Scientist: The starting design is an 84-residue helical minibinder against a carrier domain-containing protein from Pseudomonadota.

Target: MTEDEIRAAVLAALTGVAPDIEDETVDPATPFRDQFDFDSMDLLNFAIALHRSLGVEIPEIDYPKVASLEGCLGYLSGKLQDA

Starting binder: SRRARYEELFEVLIEAALELGYDSEIIEKYPDEFRDYLVDFMERNRDQVAKATGELSDERFALVLIFDLDKLIEEAKAEEAAAQ

Predicted starting complex, target first:
Amino acid sequence: MTEDEIRAAVLAALTGVAPDIEDETVDPATPFRDQFDFDSMDLLNFAIALHRSLGVEIPEIDYPKVASLEGCLGYLSGKLQDA
Amino acid sequence: SRRARYEELFEVLIEAALELGYDSEIIEKYPDEFRDYLVDFMERNRDQVAKATGELSDERFALVLIFDLDKLIEEAKAEEAAAQ
């Protein structure tokens, strides 16, 4: 998958968990919890959505690595490249 | 009991936090507060997690708090400083 396809899947999952984000610009370097009302349950649902869309399972210990858009792109591109 | 089982899972969360390099000093000063937070989190969200995941083990469920834990640590530090 391209970086653009991964970004699109991440943003779709994020909007699915927090629909209010749809009208907002997501800062790639800022953690979701610092940009939005985004808690541990939101991140769990986000990780589930990514698993469904990309086939990548994200262990809970790795959740800090996917807590921002920039982190997600790095983490997911690494996992998908190794496939 | 379920609450007692969740209290035992606090050790799983703390071990993971140490592996990630979180500052555990404040947790060691106030272990009951952090443990109660974990237990309340798991009790409040148990049905939602079961519905969303189907079968998330209690150990993995407890680890979901890793995402919030660094913020909880910073809040506890701020409260300690304010209480001087």

How does it sit?

Colleague: Every structure and binding outcome here is computed, not measured. The binder's fourth helix rests Phe67 among target Arg33, Phe38, Asp39, Ser40, Leu43 and Ala67, while its Val64 and Asp68 meet target Ser40. Its third helix covers target Met41 and Leu44, and salt bridges join binder Arg60 to target Glu57 and Glu60, and binder Asp70 to target Arg33. This is the parent sequence until a candidate improves on it.

Scientist: Take methionine in place of Val49, which lies against target Met41 and Leu44, with lysine in place of Leu56, a loop residue grazing target Glu60. Is that a better binder?

Colleague: No, it is predicted to be far poorer. No reliable pose emerges, so the contacts cannot say which change is responsible.

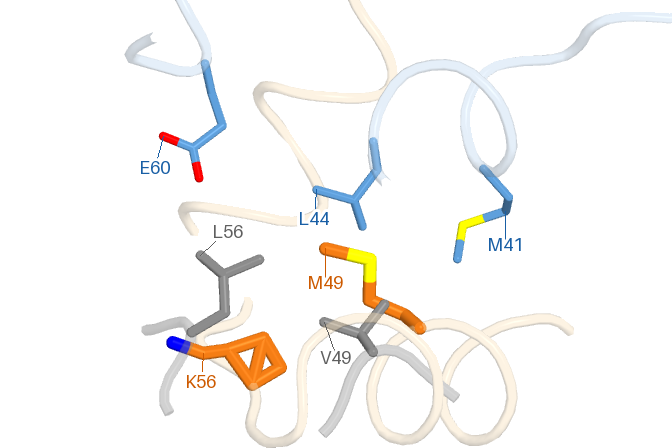
Methionine in place of Val49 and lysine in place of Leu56 near target Met41, Leu44 and Glu60, with old side chains gray, new ones orange and target residues blue. Here and below, any dashes link polar atoms that lie close in one sampled model; the text goes by what most predictions agree on, which may be fewer bonds.

Scientist: Binder Val64 touches target Ser40, Leu44 and Tyr63, and binder Asp68 hydrogen-bonds to that serine's side chain and backbone. Do asparagine in place of Val64 and tyrosine in place of Asp68 make the association more or less stable?

Colleague: Much less stable in the prediction, with no settled placement. Lost nonpolar packing or lost hydrogen bonds could each explain it.

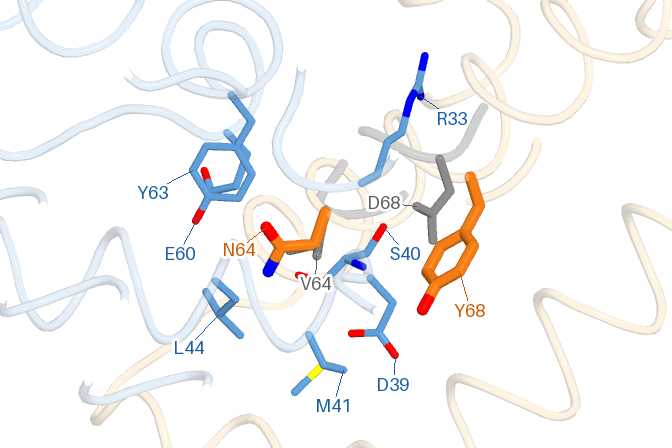
Asparagine in place of Val64 and tyrosine in place of Asp68, laid onto the parent's pose near target Ser40, Leu44 and Tyr63.

Scientist: Which way does affinity shift with tyrosine in place of Phe67, the ring among target Arg33, Phe38 and Leu43?

Colleague: Neither way; predicted affinity is about unchanged, and the parent sequence stays. Tyrosine keeps the same neighbours and adds a hydrogen bond to the backbone of target Arg33, which apparently brings little net benefit.

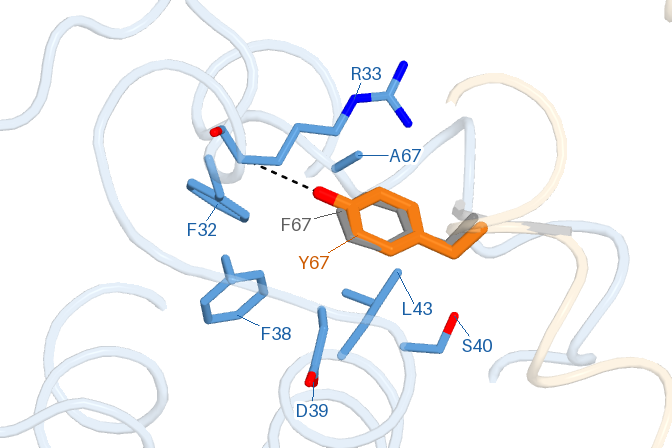
Tyrosine in place of Phe67 among target Arg33, Phe38, Leu43 and Ala67.

Scientist: Is binding better with leucine in place of Phe67 in that same pocket, or not?

Colleague: It is predicted to be far worse, and the binder's position becomes uncertain. Leucine is still hydrophobic, so the pocket probably needs the size and flat face of a ring.

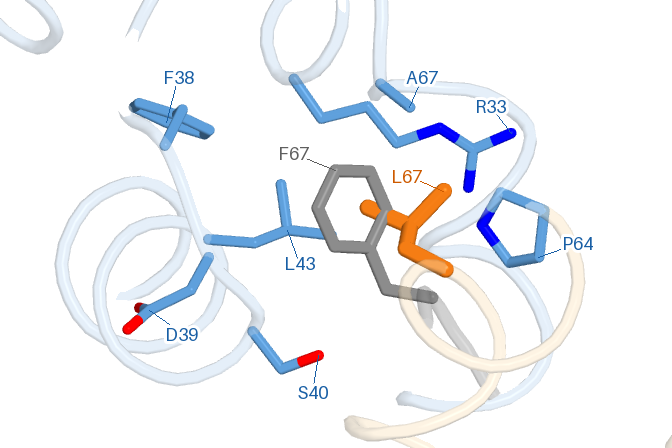
Leucine in place of Phe67 near target Arg33, Phe38 and Leu43.

Scientist: Binder Ile66 touches target Pro64, and binder Asp70 pairs with target Arg33. Does glutamate in place of Ile66, with lysine in place of Asp70, give a better binder?

Colleague: No, a much poorer one is expected, with no dependable pose. Lysine may repel the arginine, or glutamate may suit the nonpolar proline badly; the effects are not separated.

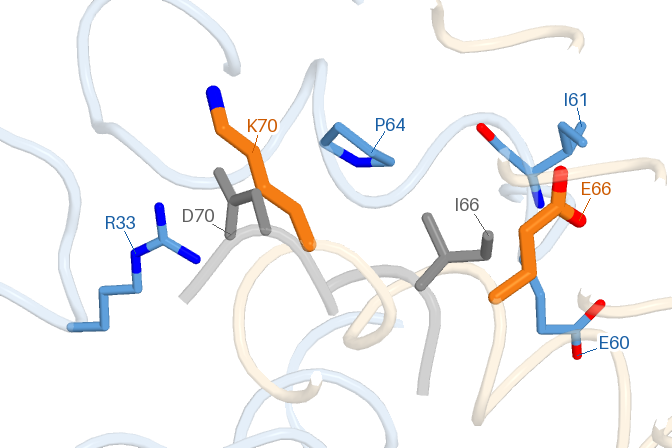
Glutamate in place of Ile66 and lysine in place of Asp70, overlaid on the parent's pose near target Arg33 and Pro64.

Scientist: On the binder's first helix, Leu20 meets target Ile61. How does phenylalanine in place of Leu20 affect the association's stability?

Colleague: The modelled association becomes far less stable and has no clear arrangement. The larger, rigid ring may not fit the space leucine fills.

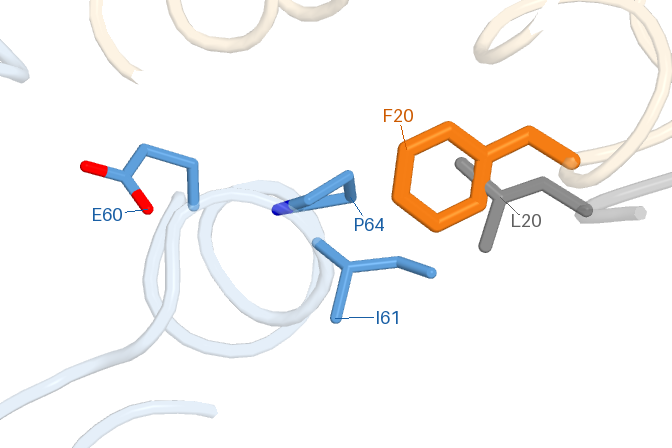
Phenylalanine in place of Leu20 near target Glu60, Ile61 and Pro64.

Scientist: Consider arginine in place of Asn45, which touches target Met41, with tyrosine in place of Phe67 in the pocket by target Arg33. Where does affinity go?

Colleague: Sharply upward in the prediction, and both changes enter the parent sequence. Binder Arg45 keeps the methionine contact and forms salt bridges with target Asp39 and Asp42, while Tyr67 fills the same pocket. Neighbours shift too: binder Phe41 trades target Ser40 for Asp39, binder Phe61 reaches target Met41, and binder Val49 loses its contacts. Since tyrosine alone makes little difference, the gain plausibly comes from arginine meeting an acidic patch, though the changes may cooperate.

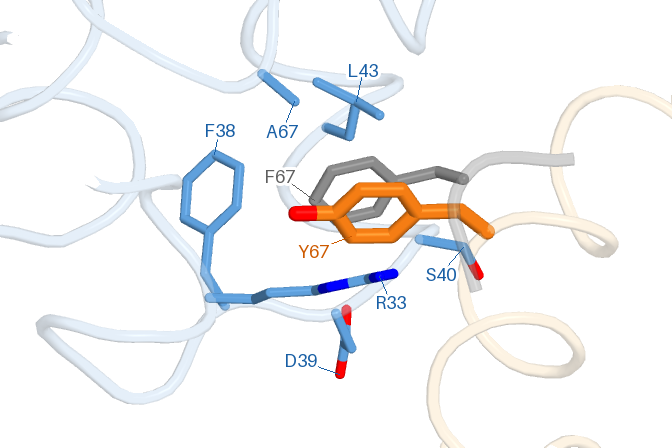
Tyrosine in place of Phe67 beside target Arg33, Phe38, Asp39 and Leu43.

Scientist: Gly54, on the binder's third helix, has no lasting target contact. Is binding better with serine in its place, or not?

Colleague: Better, yes, by prediction, so Ser54 joins the parent sequence. It has no lasting contact either, so the interface does not explain the gain. Replacing a flexible glycine might steady the binder's fold.

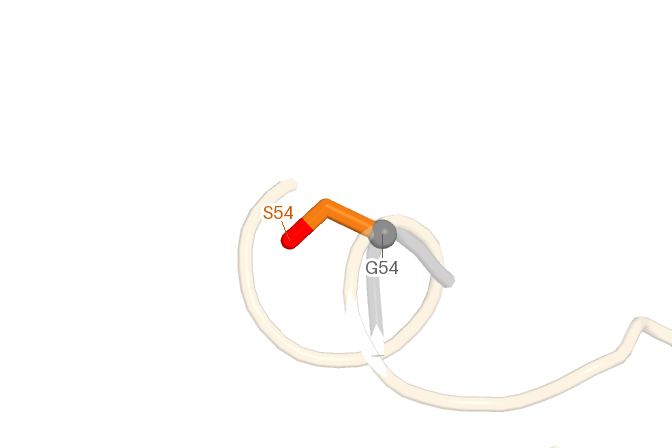
Serine in place of Gly54, with no target residue close enough to show.

Scientist: Now take phenylalanine in place of Leu20, beside target Ile61, with tyrosine in place of Phe41, which lies on target Asp39 and Met41. Is this version better than the parent sequence?

Colleague: No, it is computed to bind far more poorly. Binder Phe20 still touches the isoleucine, while Tyr41 hydrogen-bonds to target Asp39 and the Met41 backbone but no longer packs against that methionine. Either change could be costly, and the new hydrogen bonds evidently do not compensate.

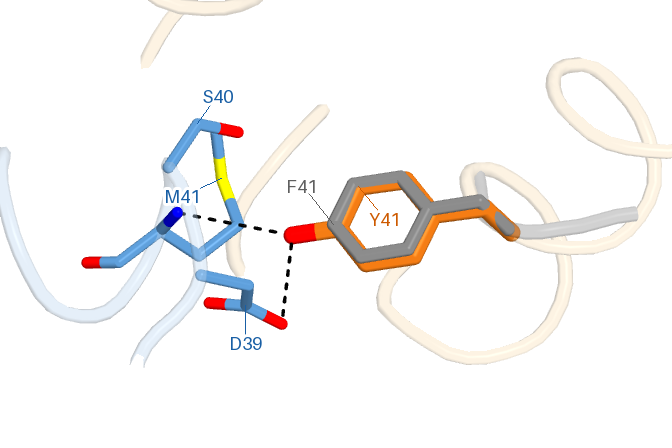
Tyrosine in place of Phe41 beside target Asp39, Ser40 and Met41.

Scientist: Suppose phenylalanine in place of Leu20, at target Ile61, comes with serine in place of Arg60, the salt-bridge partner of target Glu60. Is the association more or less stable?

Colleague: Far less stable, as modelled. Binder Phe20 keeps the isoleucine contact, but Ser60 only brushes the glutamate. The lost salt bridge may matter, although Phe20 is damaging by itself in the starting design.

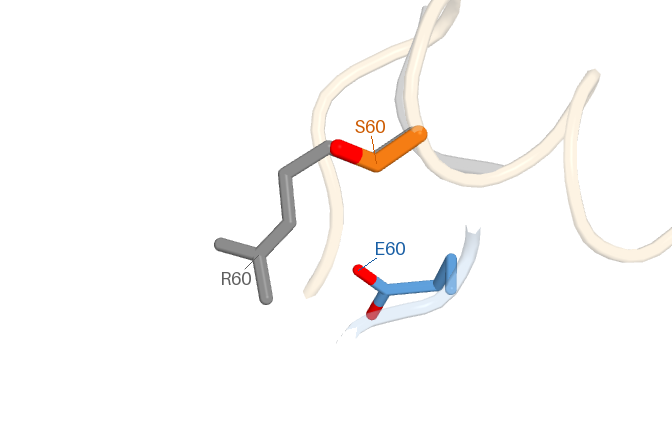
Serine in place of Arg60 beside target Glu60.

Scientist: What happens to affinity with histidine in place of Leu56, which skims target Glu60, and tyrosine in place of Asp68, the hydrogen-bond partner of target Ser40?

Colleague: It is predicted to fall a long way, with no trustworthy pose. A bulky ring probably cannot reproduce aspartate's hold on the serine, but the loop change may contribute.

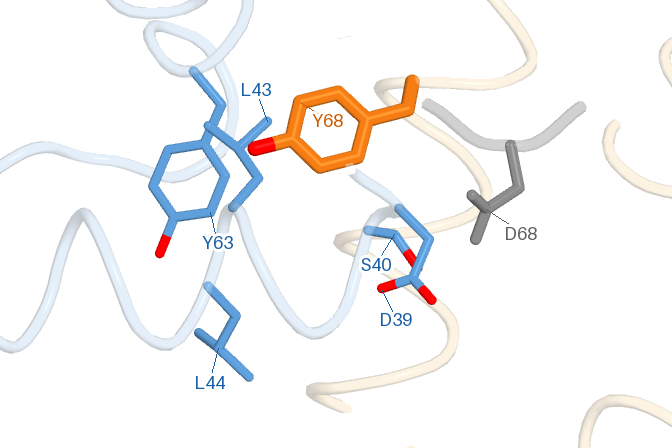
Tyrosine in place of Asp68, laid onto the parent's pose near target Asp39, Ser40 and Leu43.

Scientist: On the binder's third helix, Phe41 lies over target Asp39 and Met41. Is binding better with histidine in its place, or not?

Colleague: It is expected to be far worse. Histidine stays against the aspartate but loses the methionine, suggesting that a smaller, more polar ring covers that nonpolar side chain poorly.

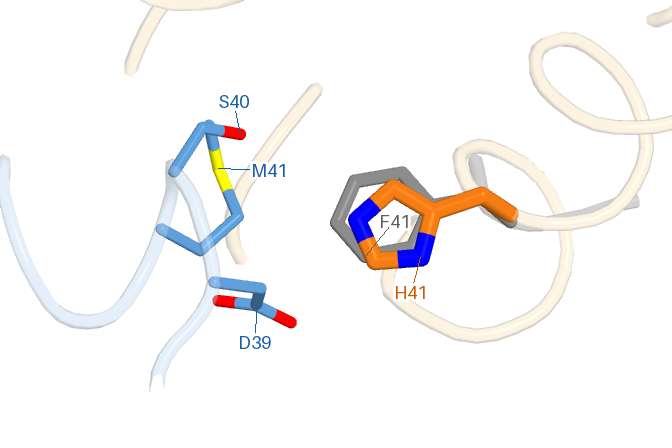
Histidine in place of Phe41 beside target Asp39, Ser40 and Met41.

Scientist: Does tyrosine in place of Phe41 alone, at that same patch, make a better binder?

Colleague: No, a far poorer one by prediction, with no well-defined pose. The added hydroxyl is enough to do harm, perhaps through crowding or the cost of burying a polar group.

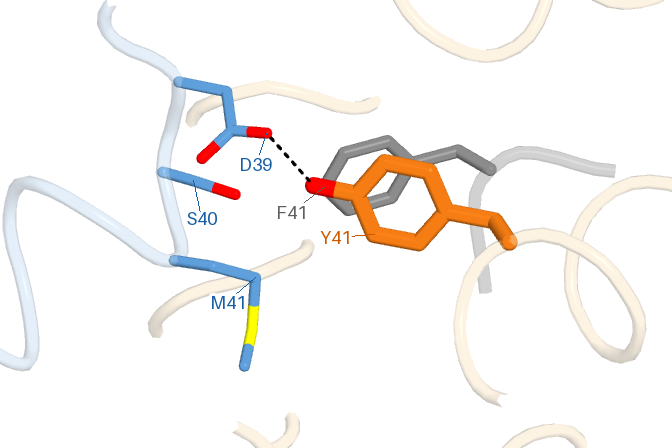
Tyrosine in place of Phe41 near target Asp39, Ser40 and Met41.

Scientist: Binder Arg45 bridges to target Asp39 and Asp42, and binder Lys71 touches target Arg33. Do asparagine in place of Arg45 and aspartate in place of Lys71 alter the association's stability?

Colleague: No, predicted stability is about the same, and the parent sequence stands. Binder Asn45 touches target Met41 without the salt bridges, so they are not indispensable. Binder Asp71 touches target Arg33 without forming one; removing a like charge there may offset the loss.

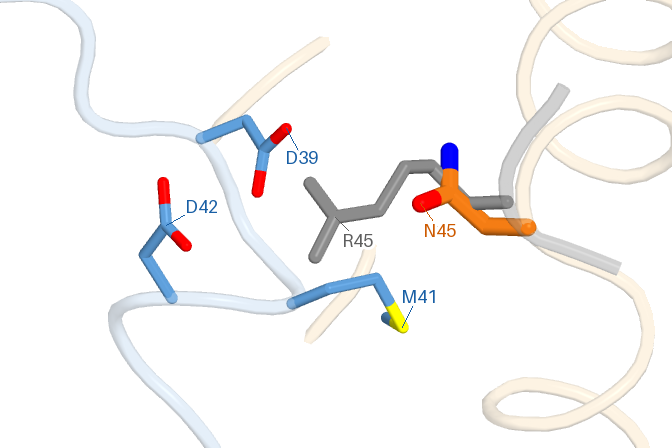
Asparagine in place of Arg45 beside target Asp39, Met41 and Asp42.

Scientist: Which way does affinity move with arginine in place of Phe41, the ring on target Asp39 and Met41?

Colleague: Downward; predicted affinity drops, though less than with histidine or tyrosine. Arginine gives up the methionine contact but gains a salt bridge to the aspartate, which may partly repay it.

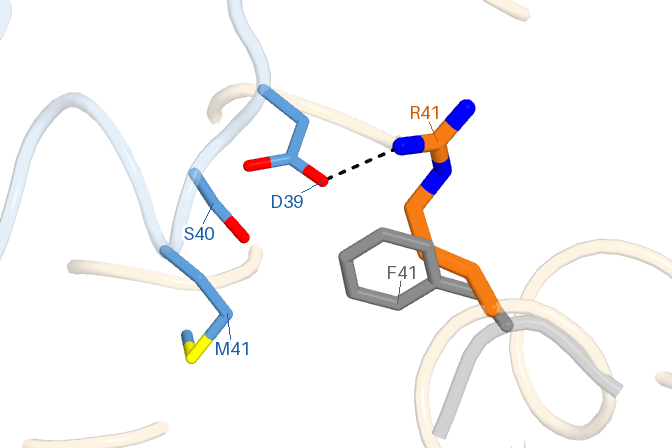
Arginine in place of Phe41 beside target Asp39, Ser40 and Met41.

Scientist: Take asparagine in place of both Arg45, at target Asp39 and Asp42, and Tyr67, in the pocket by target Phe38. Is binding better, or not?

Colleague: It is computed to be much worse, with no convincing placement. The same change at binder position 45 is tolerated alongside Asp71, so the missing ring is the likelier cause.

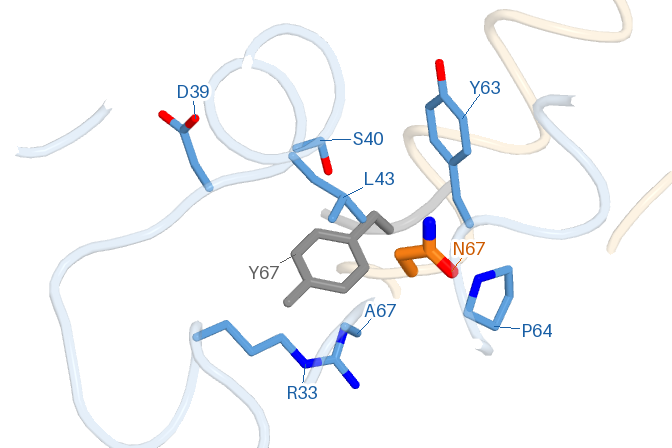
Asparagine in place of Tyr67 near target Arg33, Leu43 and Ala67.

Scientist: Is the candidate with only aspartate in place of Tyr67, in that pocket, a better binder than the parent sequence?

Colleague: No, it is predicted to be far poorer, and its pose is unresolved. A short, charged side chain presumably leaves the pocket unfilled and sits badly near target Asp39.

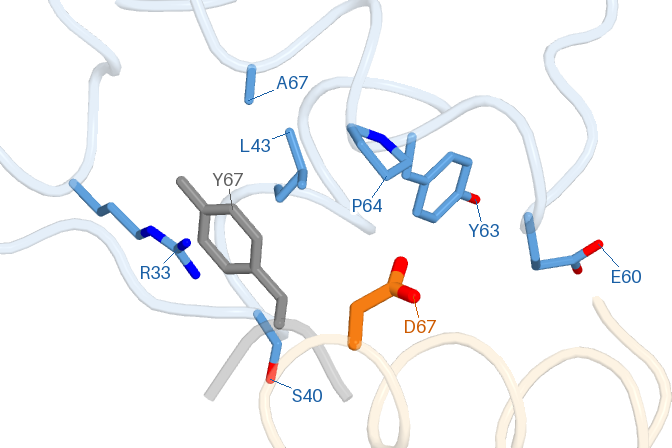
Aspartate in place of Tyr67 near target Arg33, Ser40, Leu43 and Ala67.

Scientist: What about lysine in place of Leu56, in faint contact with target Glu60, and leucine in place of Asp68, hydrogen-bonded to target Ser40? Does stability change?

Colleague: Yes, the modelled association becomes far less stable, without a reliable arrangement. Leucine's side chain cannot hydrogen-bond to the serine, a plausible cause, though the lysine in the loop may share the blame.

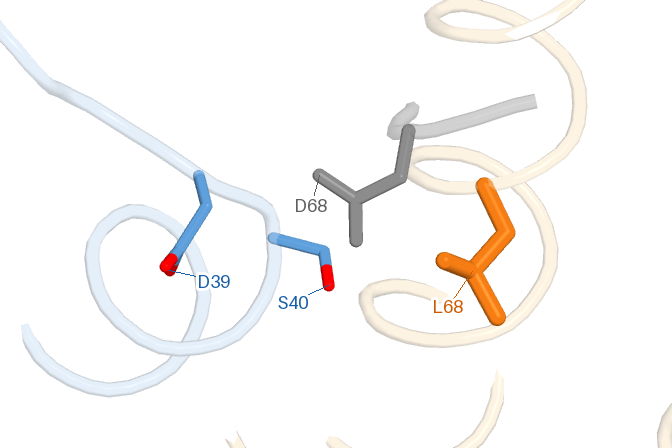
Leucine in place of Asp68, overlaid on the parent's pose near target Asp39 and Ser40.

Scientist: Which design is best overall?

Colleague: The one carrying Arg45, Ser54 and Tyr67, which is predicted to bind far better than the start, with a confidently modelled interface.

Final binder: SRRARYEELFEVLIEAALELGYDSEIIEKYPDEFRDYLVDFMERRRDQVAKATSELSDERFALVLIYDLDKLIEEAKAEEAAAQ

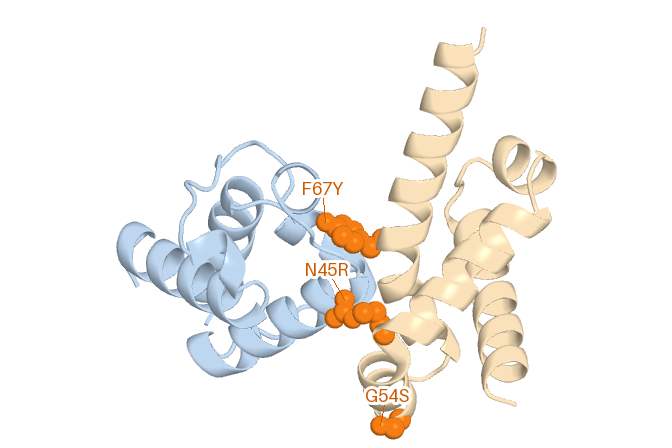
The whole final complex, with the target pale blue, the binder pale orange and side chains that differ from the start as orange spheres.

Scientist: What does this target want from a binder?

Colleague: The predictions favor an aromatic ring, phenylalanine or tyrosine, at binder position 67, in the pocket lined by target Arg33, Phe38 and Leu43. They favor phenylalanine at binder position 41 against target Met41, and leucine at binder position 20 against target Ile61. Binder Arg45 suits target Asp39 and Asp42, though it is not essential, and serine is preferred to glycine at binder position 54, away from the interface.

With less certainty, because the evidence comes from paired changes, they favor keeping binder Val64 and Asp68 at target Ser40, binder Arg60 at target Glu60, and binder Asp70 at target Arg33. They disfavor removing the ring at binder position 67, putting a ring at 20, and trading the nonpolar packing at 41 for hydrogen bonds or charge.